# Fitting a minibinder to a glycine-rich surface

How does a protein grip a surface with so few large side chains? Our target, a polymer-forming cytoskeletal protein from Actinomycetes, presents a site built mostly from glycine-rich loops. Exposed backbone lies among methionines, valines, small hydroxyl groups, histidines and aspartates, so a binder must accommodate greasy and polar groups side by side.

Target sequence: MRTENGKIENRTTLTEYLQLHGMWVGDCTVTHGAHLQLHGTITGDLTVGKGSTATVHGMVSGHLTAIGRVEVAGMVVGRATGGGLTVARGAHVGR

Starting binder, 83 residues: MRRALRAIRRLFRRAVRAARRRGRRVEPLEAEVVEVDNDRGVVIFMLAYRDDRGRVRRRPVIYSPSVPDAPFVRVILRHLLDN

All structures and outcomes here are computed rather than measured, and real binding may differ. In each round, a script mutates the best binder so far, called the parent. Mutations always refer to the binder.

## Round 1: R74Q

Arg74, in the binder's second helix, lies against the target's Gly90 and hydrogen-bonds to its backbone. The predicted effect of R74Q is that binding gets neither stronger nor weaker, so the parent stays.

Gln74 only grazes the target's Ala73 and Gly90, while the binder's Arg78 gains hydrogen bonds to the backbone of target His57 and Ala73. These may offset the lost bond.

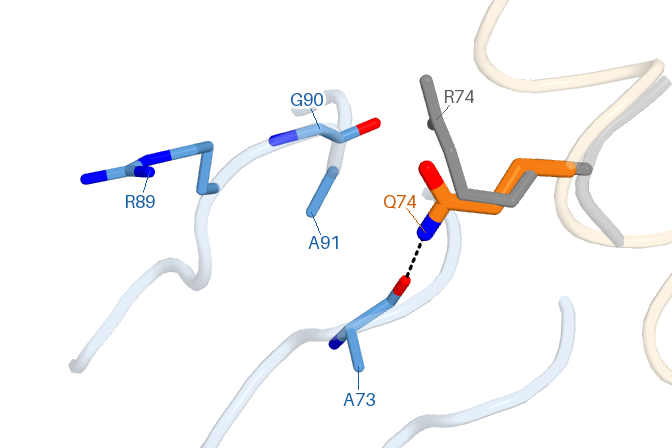
R74Q near target Ala73, Arg89, Gly90 and Ala91, with the old side chain gray, the new one orange and target residues blue. The close-ups each come from a single predicted structure, whose polar contacts are dashed; some don't hold up in repeat predictions, and the text doesn't count them.

## Round 2: P68Y

Pro68, in a binder loop, rests against the target's His92. The P68Y variant is predicted to engage the target far less strongly than the parent does.

Tyr68 finds no lasting contact. Proline restricts the backbone, so replacing it may cost the loop its shape as well as its contact with the histidine.

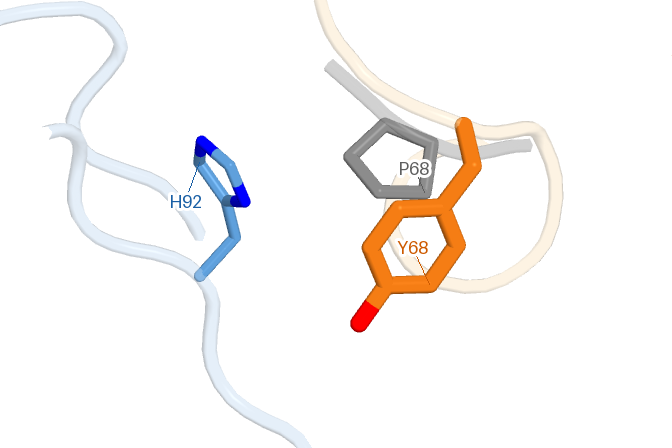
P68Y beside target His92.

## Round 3: R59A

Arg59, on the binder's third strand, just brushes the target's His21. With R59A, the modelled binder binds more tightly, and it becomes the parent.

Ala59 makes no steady contact, but the binder's Val34 now meets the target's Met23. Removing a long, charged side chain that contributes little may let the neighboring surfaces settle together.

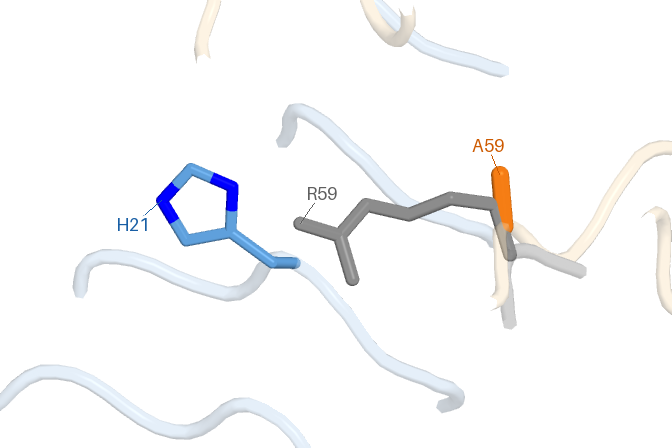
R59A beside target His21.

## Round 4: A18L

Ala18 sits in the binder's first helix, with no stable target contact. With A18L present, the binder's grip is expected to hold about steady, and the mutation is not kept.

Leu18 is also out of reach, which probably explains the result. A backbone hydrogen bond appears between binder Pro60 and target Thr41, without evident benefit.

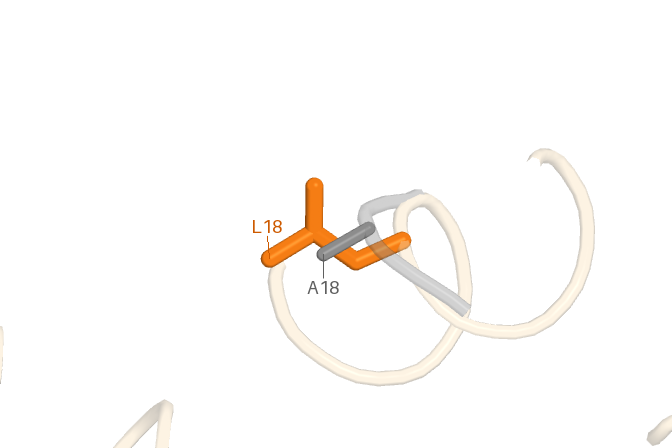
A18L, with no target residue close enough to draw.

## Round 5: E35L/S64A/D82L

Glu35, on the binder's first strand, grazes the target's Thr43. In the binder's loops, Ser64 lies against target Val77, and Asp82 skims target His39. What follows from E35L/S64A/D82L is a predicted enhancement of binding, and all three mutations enter the parent.

Leu35 settles against Thr43, Ala64 keeps the Val77 contact, and Leu82 lightly touches target His21 and His39. The backbone bond from binder Pro60 to target Thr41 also forms. Less polar side chains may be easier to bury here, because they give up less favorable contact with water, but no single mutation can take the credit.

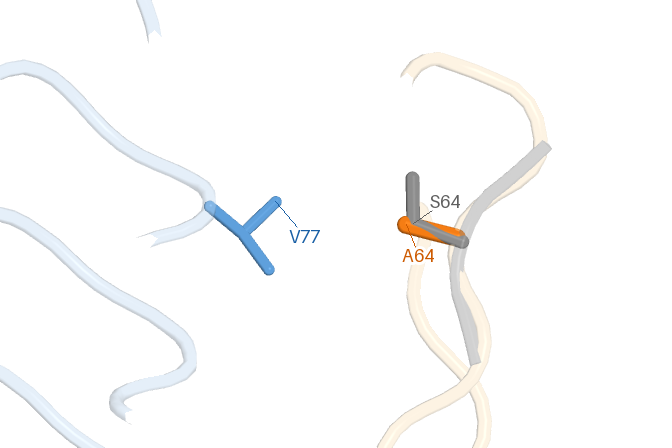
S64A beside target Val77.

## Round 6: P71V

Pro71, in the binder's second helix, leans on the target's His92. The binder with P71V is expected to bind less avidly than the parent.

Val71 keeps His92 and adds target Met75, which the binder's Ile62 now reaches too. These contacts do not explain the loss. Proline often suits the beginning of a helix, so its backbone geometry may be what matters.

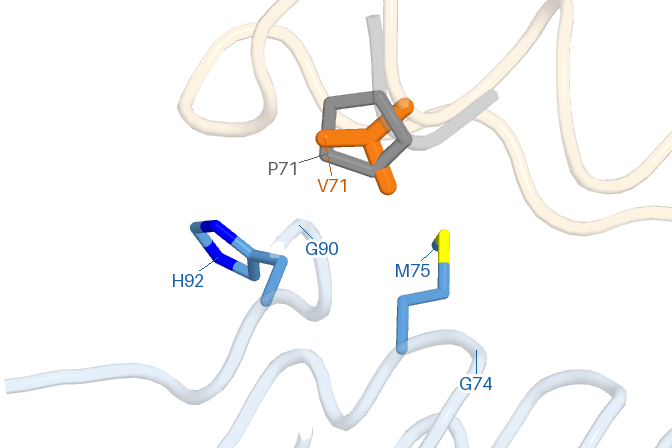
P71V among target Gly74, Met75, Gly90 and His92.

## Round 7: V67S/P71T/H79N

The binder's loop residue Val67 touches target Met75 and His92. In its second helix, Pro71 also meets His92, and His79 hydrogen-bonds to the backbone of target His39. The predicted effect of V67S/P71T/H79N is that binding gets much weaker.

Ser67 hydrogen-bonds to His92, and Thr71 touches His92 while bonding to the backbone of target Gly90. Asn79 only skims His39. Elsewhere, binder Leu35 leaves target Thr43, and binder Arg40 loses a salt bridge it makes in this parent to target Asp27. The new hydrogen bonds apparently cannot repay the lost contacts, though the blame cannot be divided among the mutations.

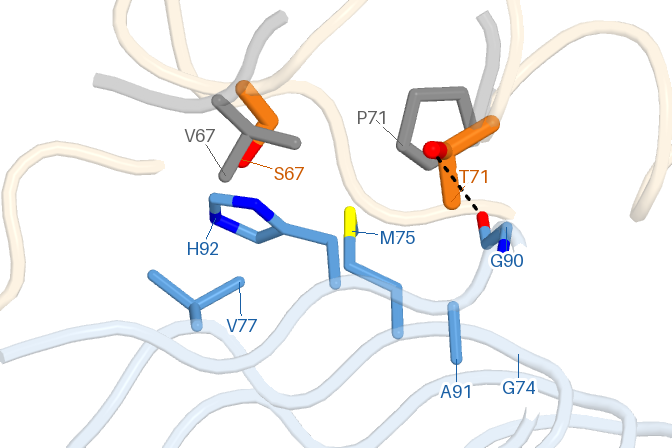
P71T and V67S near target Met75, Val77, Gly90 and His92.

## Round 8: V42E

Val42, on the binder's second strand, sits against the target's Val77. The V42E variant is predicted to engage the target far less strongly than the parent does.

Glu42 trades that contact for a hydrogen bond to target Ser61. The binder's Arg40 rearranges and loses target Asp27, while its Val34 and Leu35 lose target Met23 and Thr43. A carboxylate is costly to strip of water and probably makes a poor neighbor for valine.

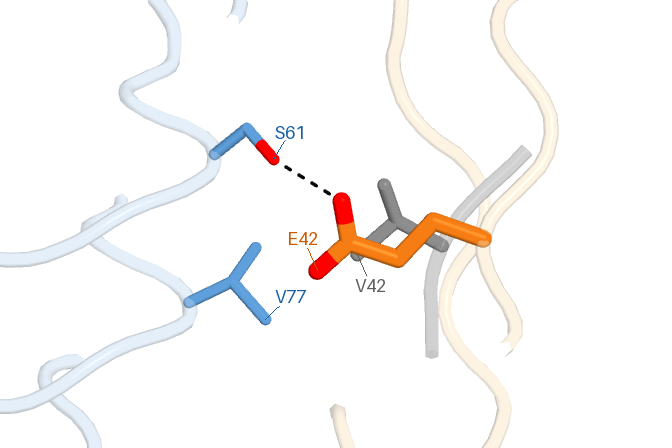
V42E beside target Ser61 and Val77.

## Round 9: I62M

Ile62, on the binder's third strand, nestles among the target's Thr41, Met59, Val60 and Ser61. With I62M, the modelled binder binds more loosely.

Met62 gives up Thr41, keeps the others and extends to target Met75 and Val77. Wider reach need not mean better fit: isoleucine's branched, less flexible side chain probably suits both the strand and this patch better.

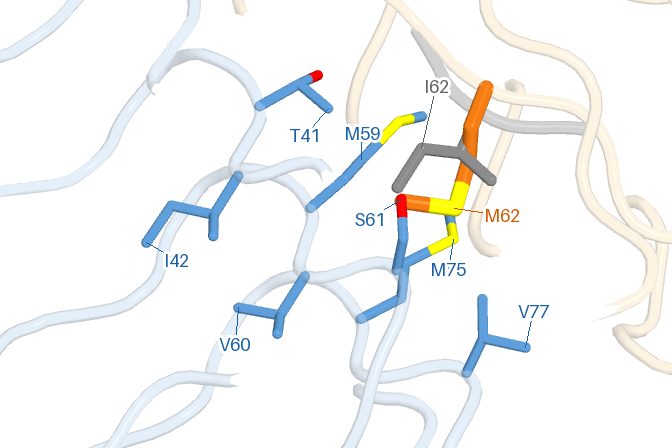
I62M among target Thr41, Met59, Val60, Ser61, Met75 and Val77.

## Round 10: R40N

Arg40, in a binder loop, forms salt bridges with the target's Asp27 and Asp45 and lies along its Gly44 and Ser61. With R40N present, the binder's hold is predicted to loosen sharply.

Asn40 only brushes target Thr43, Ser61, Gly62 and Val77. Short and neutral, it seems to lack both the reach and the charge to complement this acidic patch.

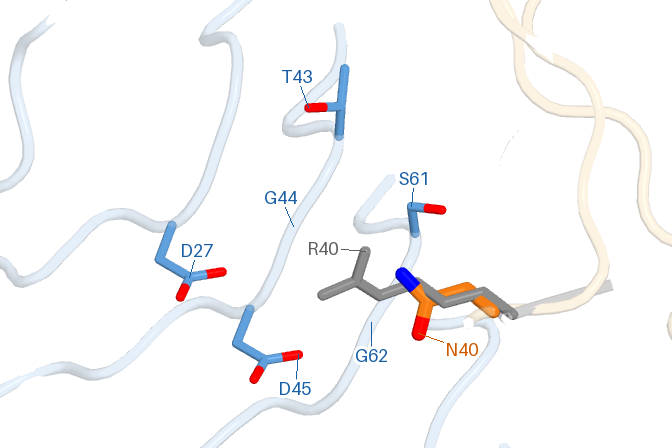
R40N near target Asp27, Gly44, Asp45 and Ser61.

## Round 11: F72H

Phe72, in the binder's second helix, contacts the target's Met75. The binder is changed by F72H, and the computed result is enhanced binding. This variant becomes the parent.

His72 keeps the contact, and the binder's Ile62 and Pro71 now join it at Met75, although binder Leu35 leaves target Thr43. The smaller ring may leave room for its neighbors to close around the methionine.

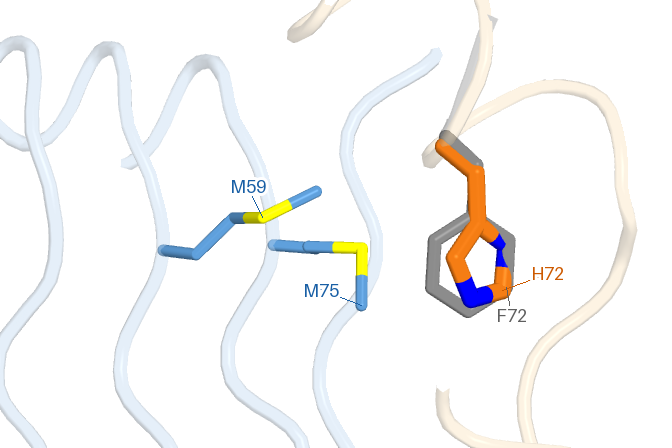
F72H beside target Met59 and Met75.

## Round 12: R40K

In this parent, the binder's Arg40 forms a salt bridge with target Asp45, hydrogen-bonds to the backbone of target Thr43, and touches target Gly44 and Ser61. The binder with R40K is expected to bind about as avidly as the parent, which is retained.

Lys40 lies against target Ser61 and Gly62 without a salt bridge, and binder Leu35 regains Thr43. A long, positive side chain near the aspartates may be enough, even without direct pairing.

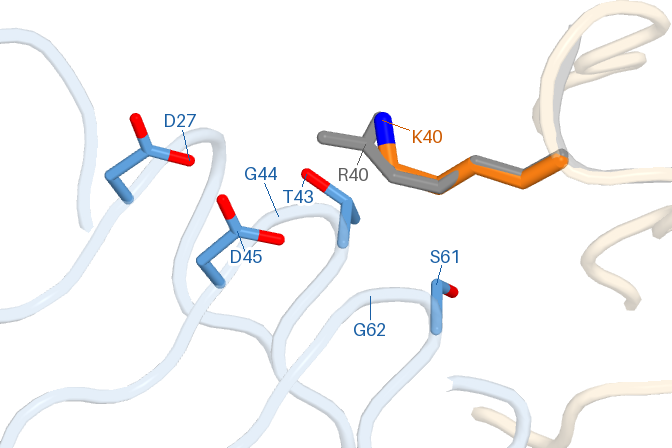
R40K near target Asp27, Asp45, Ser61 and Gly62.

## Round 13: V34I

Val34, on the binder's first strand, touches the target's Met23. The expected effect of V34I is that binding stays about the same, so valine remains.

Ile34 makes the same contact. Both residues are branched and nonpolar, and the extra carbon seems to find nothing further to grip.

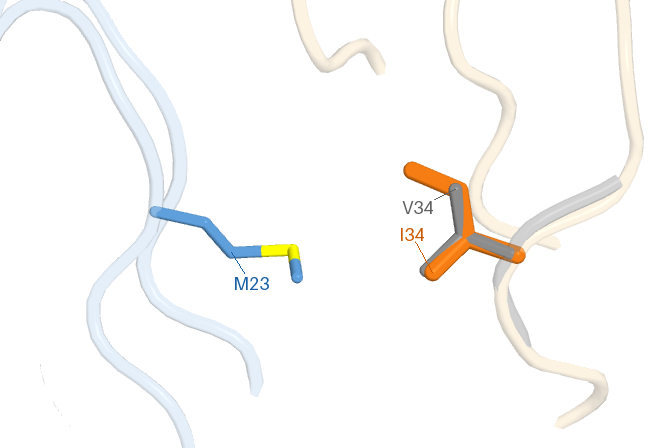
V34I beside target Met23.

## Round 14: V75N

Val75, in the binder's second helix, fits against the target's Gly58, Met59 and Gly74. The V75N variant is predicted to engage the target far less strongly than the parent does.

Asn75 keeps only Met59. Binder Val67 and Pro71 also lose target Val77 and Met75, respectively, although binder Leu35 regains target Thr43. Glycines leave a flat surface that a small nonpolar group can approach closely, whereas an amide there probably lacks hydrogen-bond partners.

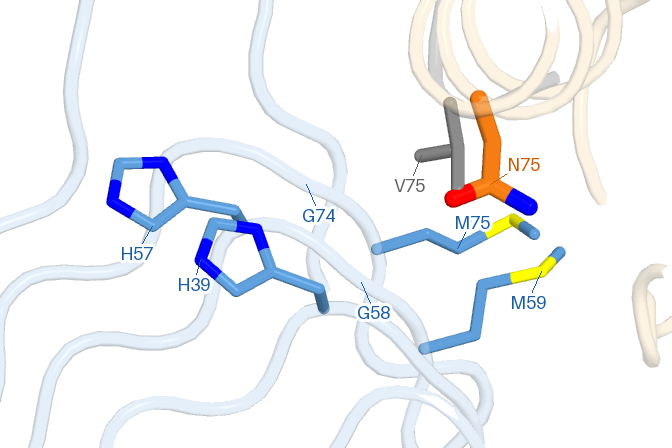
V75N near target Gly58, Met59, Gly74 and Met75.

## Round 15: P60L

Pro60, on the binder's third strand, touches the target's Gly22, Met23 and Thr41, and its backbone hydrogen-bonds to Thr41. With P60L, the modelled binder binds far more loosely.

The variant cannot be placed reliably on the target, so its contacts are unknown. Leucine may be too bulky here, or the strand may need proline's constraint.

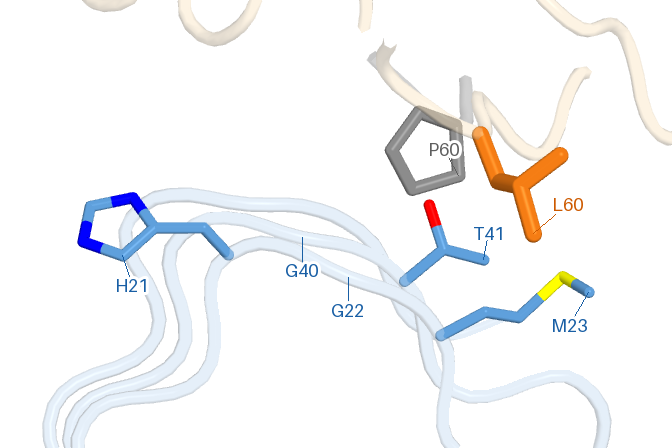
P60L laid onto the parent's pose, near target Gly22, Met23 and Thr41.

## Round 16: V67L

The binder's Val67 now lies among the target's Met75, Val77 and His92. With V67L present, the binder's hold is expected to loosen.

Leu67 keeps Val77 and His92 but loses Met75, while binder Leu35 regains target Thr43. Leucine is also nonpolar, which points to size and branching as the likely problem.

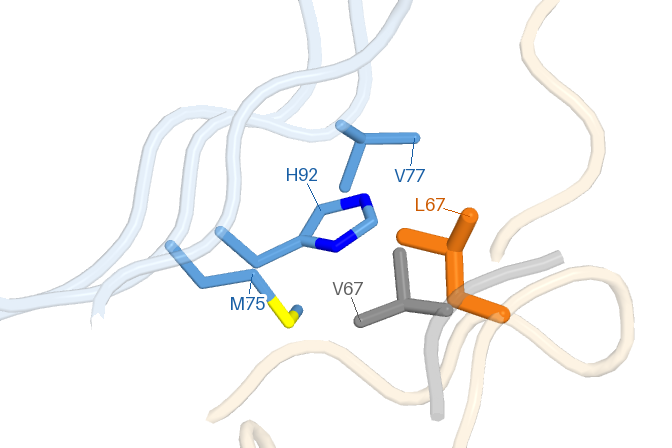
V67L among target Met75, Val77 and His92.

## Round 17: V67W

This round also replaces the binder's Val67, with its contacts to target Met75, Val77 and His92. What follows from V67W is a large predicted impairment of binding.

Trp67 keeps those partners and spreads to target Val76, Val93 and Gly94. However, binder Ile62 shifts from Met75 to Val77, and binder Ala64 loses Val77. The large ring probably displaces its neighbors, consistent with a space sized for valine.

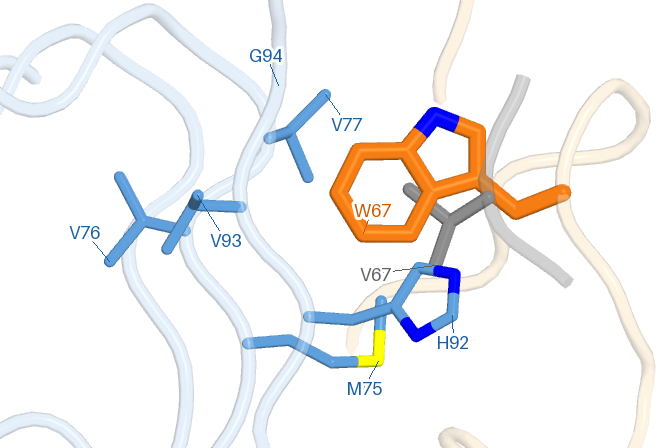
V67W near target Met75, Val76, Val77, His92, Val93 and Gly94.

## Round 18: R40E

The binder's Arg40 pairs with target Asp45 and contacts target Thr43, Gly44 and Ser61. The binder with R40E is expected to bind less avidly than the parent.

Glu40 has no lasting target contact, and binder Val42 loses target Val77, though binder Leu35, Pro60 and Ile62 gain contacts. Repulsion from the aspartates is plausible. Yet the loss is milder than with neutral asparagine, tried in an earlier parent, so charge alone does not explain this position.

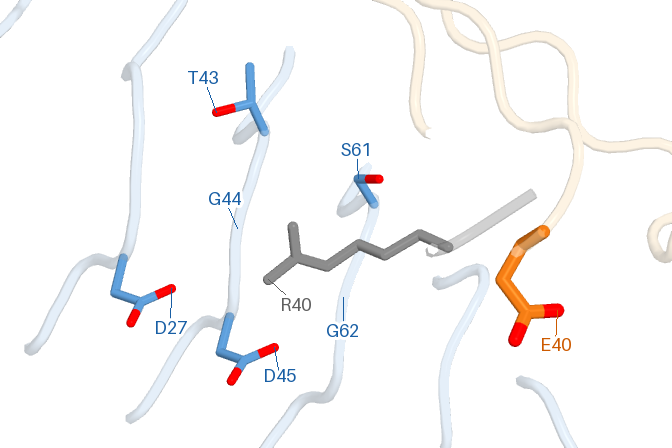
R40E near target Asp27, Thr43, Asp45 and Ser61.

## Round 19: I44W/I62D/R74M

Ile44, on the binder's second strand, touches target Thr43. Binder Ile62 contacts target Thr41, Met59, Val60, Ser61 and Met75, and binder Arg74 bonds to the backbone of target Gly90. The predicted effect of I44W/I62D/R74M is that binding gets much weaker.

No dependable arrangement of the complex emerges. Burying aspartate at position 62 is a plausible cause, as is crowding by tryptophan, but these mutations are not tested separately.

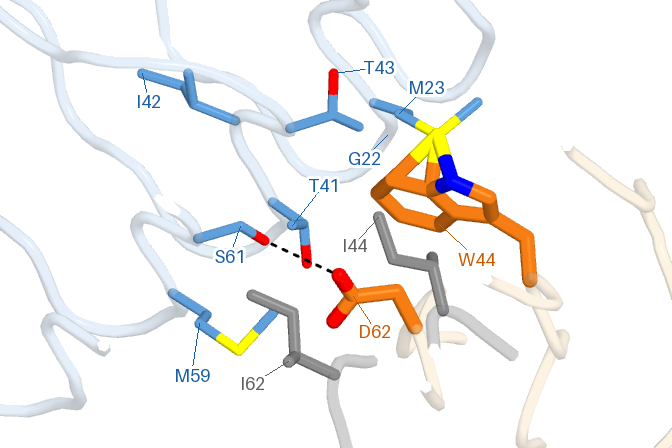
I62D and I44W near target Met23, Thr41, Thr43, Met59 and Ser61.

## The final design

The best design is the parent from round 11, carrying E35L/R59A/S64A/F72H/D82L. Its predicted binding is far better than the starting binder's, and its interface is modelled with confidence.

Final sequence: MRRALRAIRRLFRRAVRAARRRGRRVEPLEAEVVLVDNDRGVVIFMLAYRDDRGRVRRAPVIYAPSVPDAPHVRVILRHLLLN

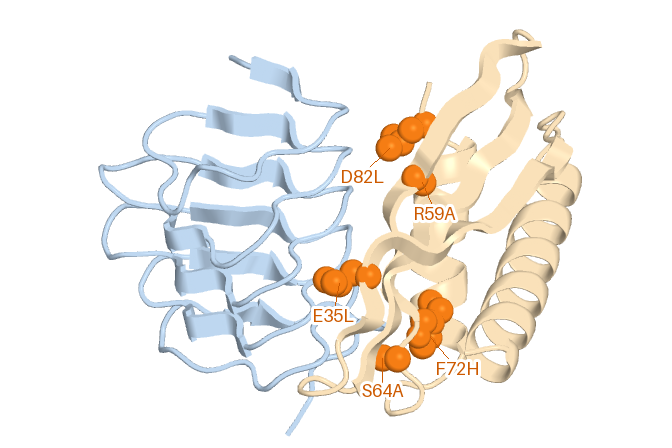
The final complex, with the target pale blue, the binder pale orange and side chains that differ from the start as orange spheres.

## What this target wants

The predictions favor compact, nonpolar side chains that fit closely. The binder's Pro60, Ile62 and Val75 cover the target's surface around Thr41 and Met59, while its Val42 and Val67 meet target Val77. Around target Met75, histidine at binder position 72 is preferred to phenylalanine, and the nearby prolines at 68 and 71 are worth keeping.

Near the target's aspartates, the predictions favor a long, positive residue at binder position 40, either arginine or lysine. At the margins, they favor alanine over arginine at 59, and Leu35, Ala64 and Leu82 as a group. Position 34 tolerates isoleucine, and 74 tolerates glutamine.

They disfavor glutamate at binder positions 40 and 42, asparagine at 40 and 75, and longer or bulkier replacements at 60, 62 and 67. An added contact or hydrogen bond is not enough in itself: the favored side chains fit their own spot and leave room for their neighbors.